The site on this Rap1a immunity protein domain-containing protein, from Gammaproteobacteria, is a largely nonpolar helical surface bordered by loops and a few charged side chains. A binder has to cover the greasy part closely while finding partners for the polar groups around it. Every structure and binding effect described here is computed, and none has been measured.

The target sequence is: MNVRLLATTLVTLLLTLHATSAIALTMKQVSDICHSSSSECSDHPIIRAYVGGALDLLATLDERTDYLGKVYCKKPKELFDVPTIIRFMELRSEQYATDNAMLVLVRYLEEHGGCKP

The starting design, a 72-residue minibinder, is: QRLSDEEFLELLKSAVSAVVDGSGYNREALERYLEIAFSYFERFADNEGSPEARAFLWGFRSAFELVVDRDQ

Folding the sequences together gives this model.
């Protein structure tokens, strides 16, 4: 099936290449990117894409696995408002400057995800 | 930029889904196979992707790394 072919191809590629791990942005780096532009951080196309990608992974894992546990209970349509999440992260950028930006994103989902009674 | 961002994202989501299914939902296998998939898509994005597509993949992978490294 396509999965076995895909896995075999991907393993061969790994053996022939040095895969480098992506380093997640810190909140300072997110803030620096935002301040390099005159537009609002929540409108920055790179920051929107970055947050959007993270949310898409989280939604995929939530849909297909139990890896996340109960981080959020609301539907993604109601919770995954990218501009709102970016504004939340920006407000906390100094507090979490050296922290992984994804940690701050997850804190938003925990606070607003609607799981608590 | 040979693929549209939409085509790239669709391929990425498809590949991730196939890896999740093929891992037998074993966490260790999932982690290994997703790292391979990410490496493949990173090379493609670097050569063919828009800045936005590269940022999307980077965020996608960054969230996965957090999930894997989270002390739970």

The binder lays its third helix across the site, with its first and second helices reaching the rim. Substitutions always refer to the binder.

The first design is R61->K, at a third-helix arginine that rests against target A22. Introduced into this binder, it is a predicted setback for binding. Lysine only grazes target S21 and A22, and binder R27 loses its backbone hydrogen bond to target Y67. Charge is conserved, so arginine's reach or shape probably matters.

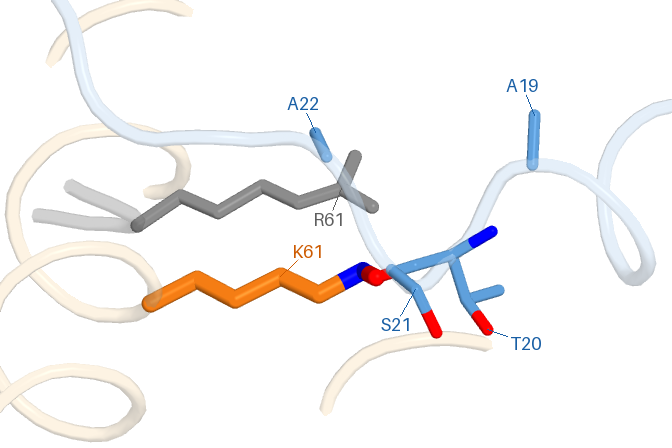
R61->K beside target S21 and A22, with the old side chain gray, the new one orange and target residues blue. Here and below, any dashes link polar atoms that lie close in one sampled model; the text counts only contacts that most of the models share.

Next is E42->K + G59->R. The glutamate, in the second helix, brushes target A22, while the glycine lies close to target Y50, G53, A54 and M102. The pair gives a predicted affinity that is severely compromised. The binder cannot be placed reliably. There may be no room for arginine at 59, though the charge reversal could also contribute.

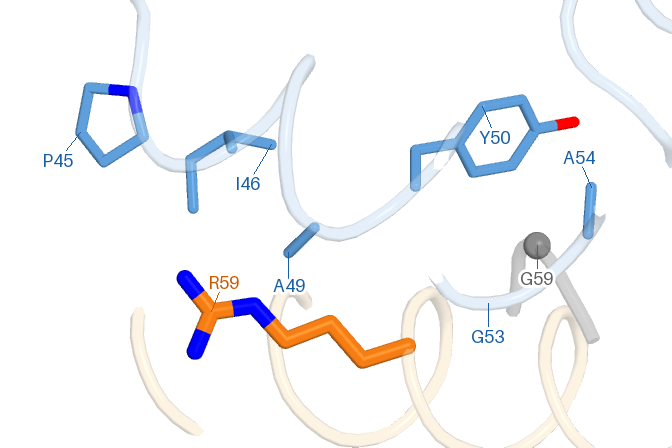
G59->R laid onto the earlier pose, near target Y50, G53 and A54.

I36->M + R61->Y changes a second-helix residue with no lasting target contact, along with the arginine on target A22. Against the best design so far, this variant loses heavily on predicted affinity. Neither new side chain engages the target, and the pose shifts, separating binder R27 and L30 from target Y67. Either substitution could be responsible.

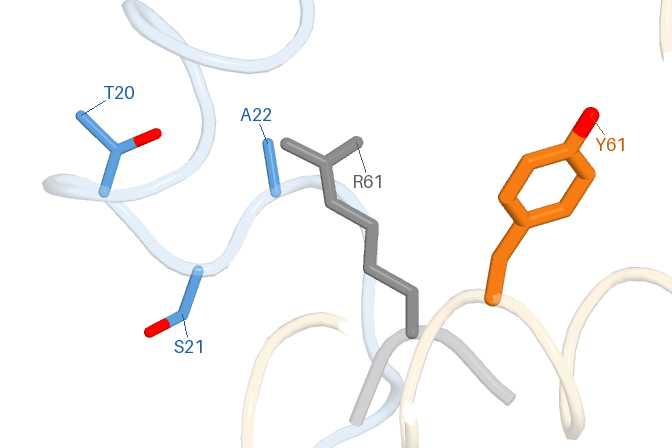
R61->Y near target T20, S21 and A22.

R61->N + R70->Y replaces that same arginine and another that forms a salt bridge with target E110. Predicted affinity turns out much lower. Asparagine finds no steady partner, while tyrosine meets target V71 and hydrogen-bonds to E110. The binder moves, also breaking its D21 salt bridge to target R64, and the neutral contacts seem a poor exchange for the ion pairs.

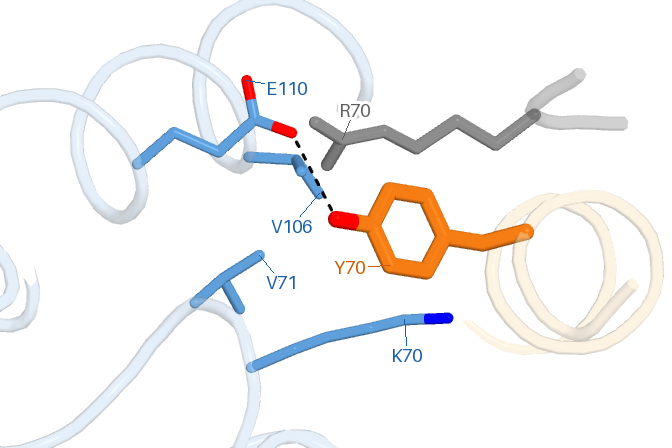
R70->Y with target V71 and E110.

V20->I enlarges a first-helix side chain that just reaches target R64 and T65. The variant shows better predicted binding and becomes the best design so far. Isoleucine sits against target R64, which also gains a hydrogen bond from binder S17. The extra carbon probably fills a gap beside the arginine's aliphatic stem.

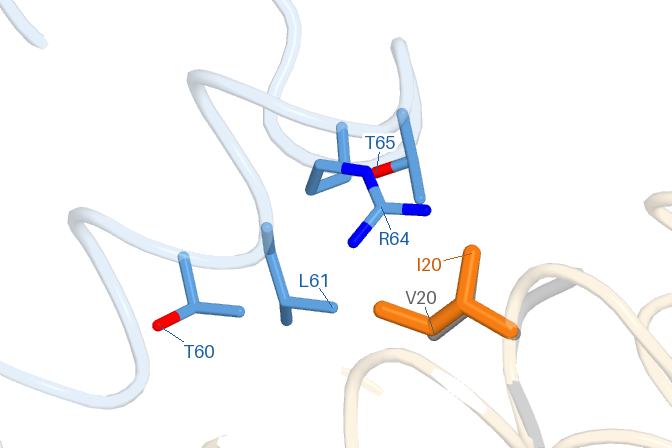
V20->I beside target R64 and T65.

A63->L alters a third-helix alanine nestled among target A54, L57 and L58. For this binder, it is predicted to hinder binding. Leucine keeps those neighbors and adds target M102, but binder F60 loses target D56 and binder V67 loses target L61. The larger group may prop the helix away from the surface.

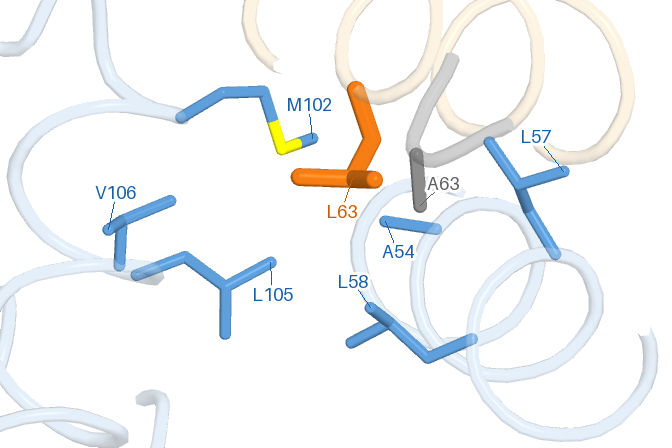
A63->L among target A54, L57, L58 and M102.

S17->T + I20->L changes the serine that hydrogen-bonds to target R64 and the isoleucine lying against it. Together they are a setback for modelled binding. Threonine touches R64 without the hydrogen bond, and leucine meets target L61 instead. Even conservative changes appear able to spoil the fit here.

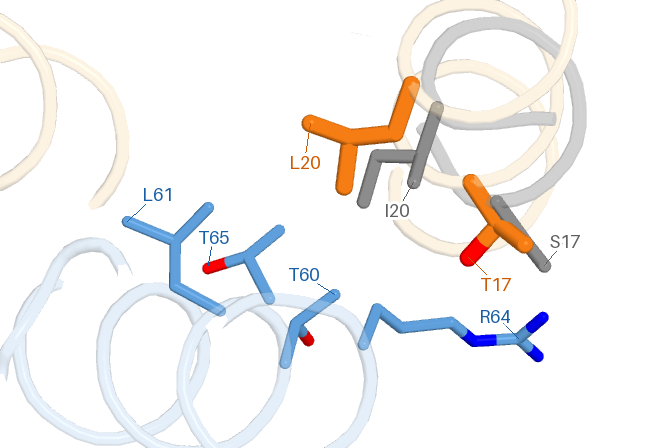
S17->T and I20->L near target L61 and R64.

D5->P + F56->I + F60->H alters a first-helix residue away from the target and two third-helix rings. Binder F56 covers target G52, G53 and D56, and binder F60 covers G53, D56 and L57. Expected affinity is badly compromised. Isoleucine contacts target A49, while histidine hydrogen-bonds to the G53 backbone and keeps L57, but the binder loosens around target R64 and Y67. A polar ring on a nonpolar surface is one suspect, and proline in a helix is another.

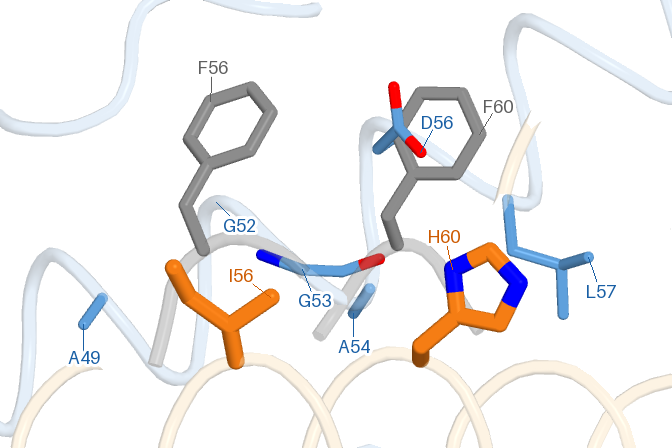
F56->I and F60->H over target A49, G53 and L57.

A55->Q + R61->K + V67->A changes third-helix residues that contact target I46, A22, and the L61 and L68 pair, respectively. This variant loses by a wide margin on predicted affinity, and no trustworthy pose emerges. The lysine was already unfavorable alone, and crowding at 55 or a cavity at 67 may add to the cost.

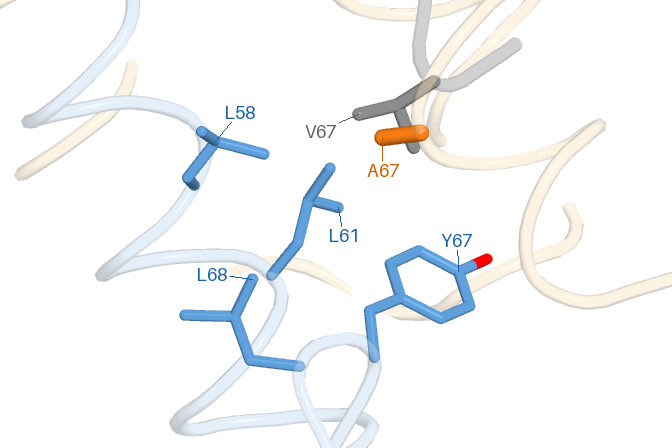
V67->A near target L61 and L68.

R27->V shortens a second-helix residue lying against target Y67. Computed affinity turns out far lower. Valine makes no lasting contact, and although binder V67 and D71 now reach the tyrosine, binder S62 loses its packing against target Y50. The long side chain may help seat this version of the binder.

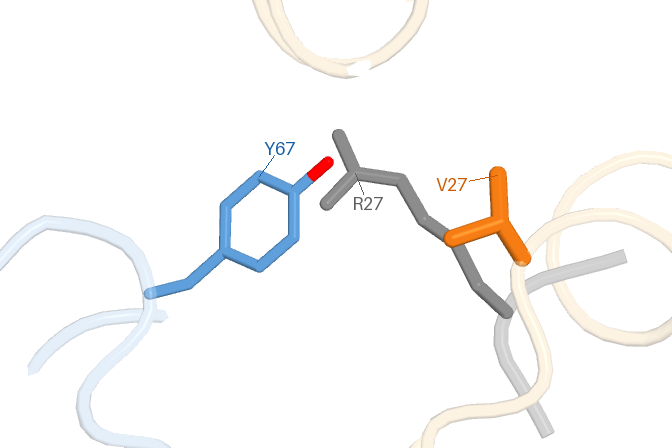
R27->V beside target Y67.

E6->D + L9->A + F56->I changes two first-helix residues without steady target contacts, plus the ring over target G52, G53 and D56. The variant shows better predicted binding, and all three are carried forward. Alanine grazes target D56, isoleucine meets A49, and binder V16 gains target L57 and T60, although binder K13 loses its salt bridge to D56. Smaller side chains may let the first helix settle closer, but none can be credited alone. The result also suggests that isoleucine at 56 was not the main trouble in its earlier combination.

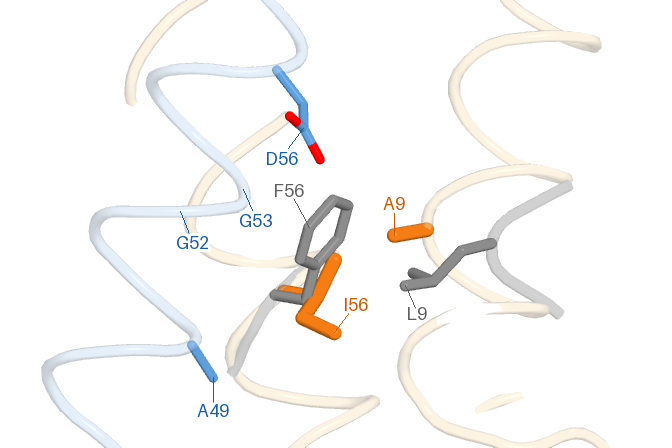
L9->A and F56->I near target A49 and D56.

V68->M + D71->S acts at the end of the third helix, where the valine skims target Y67 and the aspartate has no steady partner. The pair is predicted to help binding and joins the best design so far. Both new residues contact the tyrosine, and binder Y25 gains a backbone hydrogen bond to it as binder R27 lets go. Flexible methionine and a small, uncharged serine plausibly suit the aromatic ring better.

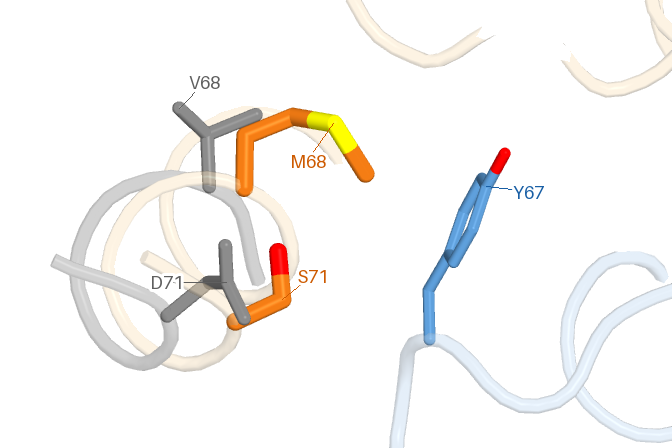
V68->M and D71->S around target Y67.

Y25->H + A63->S changes that loop tyrosine, which also leans on target T65, and the alanine among target A54, L57 and L58. This is a major setback for predicted binding. Histidine keeps only a glancing contact with target Y67, serine loses L57, and binder W58 loses its hydrogen bond to the target I23 backbone. Burying a hydroxyl among nonpolar groups may be costly, though the loop change could matter as much.

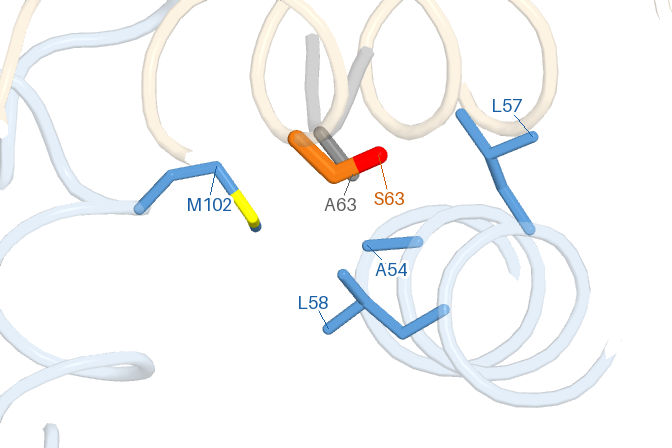
A63->S among target A54, L57 and L58.

I20->S replaces the isoleucine now lying against target R64 and T65. It gives a predicted affinity that is sharply compromised. Serine scarcely reaches T65, and binder K13, V16 and D21 lose their hold on target D56, L57 and R64. Nonpolar bulk here seems to anchor the whole first helix.

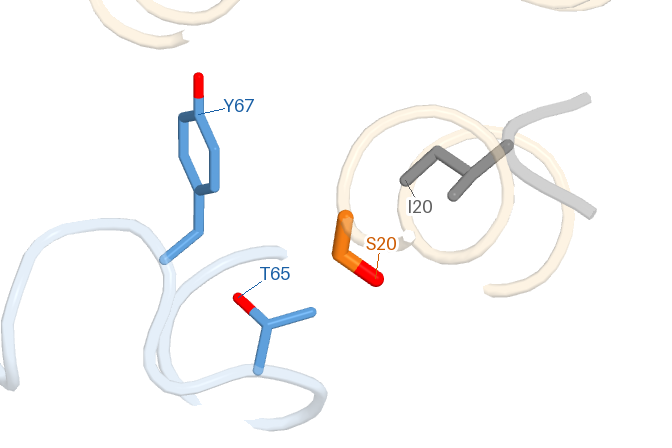
I20->S near target T65 and Y67, with the old binder laid onto the new pose.

S62->D alters a third-helix serine that fits among target A24, Y50 and M102 and hydrogen-bonds to Y50. The variant loses heavily on modelled affinity. Aspartate retains only A24, the pose shifts, and the hydrogen bond from binder W58 to target I23 breaks. A carboxylate is probably too large and too costly to desolvate here.

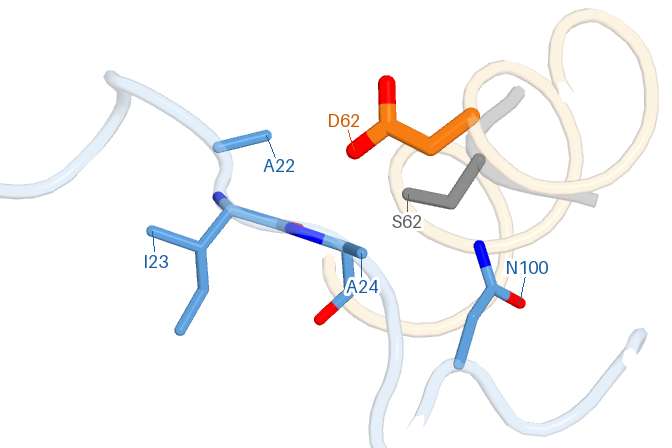
S62->D near target I23 and A24, with the old binder laid onto the new pose.

R61->F + F64->W replaces the arginine on target A22 and a third-helix ring on target L57. Predicted affinity turns out much lower. The new phenylalanine finds no steady contact. Tryptophan keeps L57 and extends to target L61 and Y67, while binder Y25, M68 and S71 lose their interactions with Y67. The indole may displace them, but its effect is not separable from that of losing the arginine.

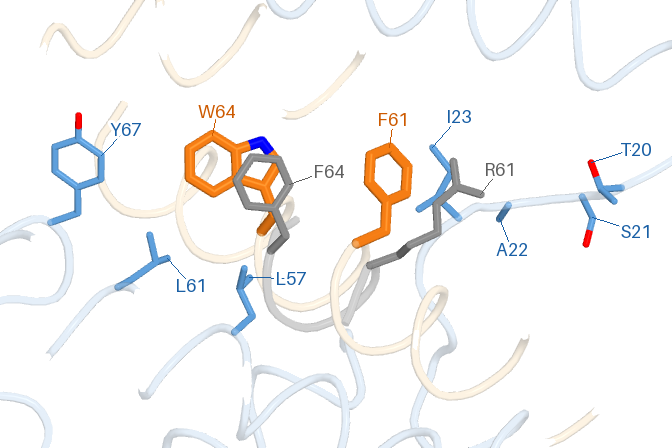
R61->F and F64->W with target A22, L57, L61 and Y67.

K13->R + N26->S + R61->Q changes a first-helix lysine against target D56, a loop asparagine grazing target Y67, and the arginine on target A22. The variant shows poorer predicted binding. The new arginine forms a salt bridge with D56 and the other two keep similar contacts, but binder Y25 loses its backbone hydrogen bond to target Y67. These contacts do not clearly explain the decline.

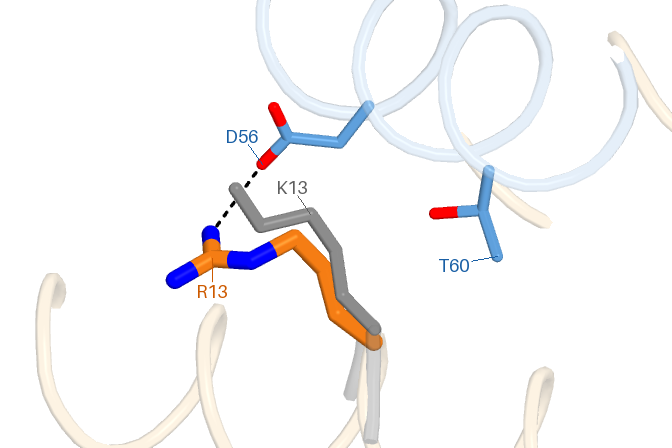
K13->R beside target D56 and T60.

The best design overall carries E6->D + L9->A + V20->I + F56->I + V68->M + D71->S. It is predicted to bind far better than the starting design, with a confidently modelled interface.

Its sequence is: QRLSDDEFAELLKSAVSAVIDGSGYNREALERYLEIAFSYFERFADNEGSPEARAILWGFRSAFELVMDRSQ

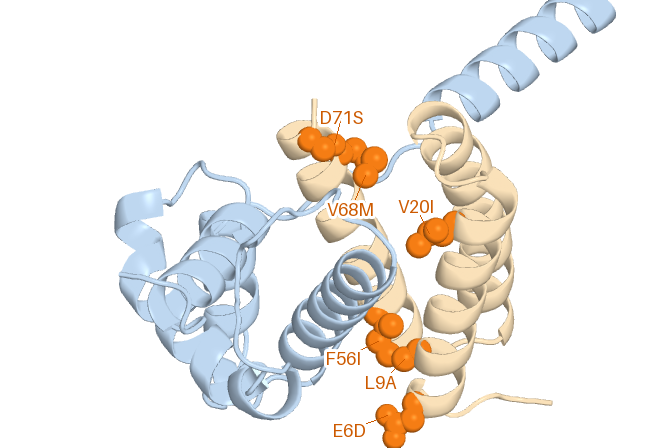
The final complex, with the target pale blue, the binder pale orange and the side chains that differ from the start as orange spheres.

The predictions favor a closely fitted, mostly nonpolar third helix. Binder W58, F60, F64, L66 and V67 cover the target surface around Y50, L57, L61 and M102, with alanine at 63, a hydrogen-bonding serine at 62 and probably glycine at 59 in the tight spots. At the rim, they favor isoleucine at binder position 20 against target R64, flanked by binder S17 and D21, and binder Y25, M68 and S71 around target Y67. Binder R70 pairs with target E110, and arginine is worth keeping at binder position 61, since every design that replaced it fared worse, though usually alongside other changes. The things to avoid are bulk at 63, negative charge at 62, a small polar residue at 20, and shortening R27 while it supports target Y67. An added contact or salt bridge is no guarantee of better predicted binding when neighboring interactions are lost with it.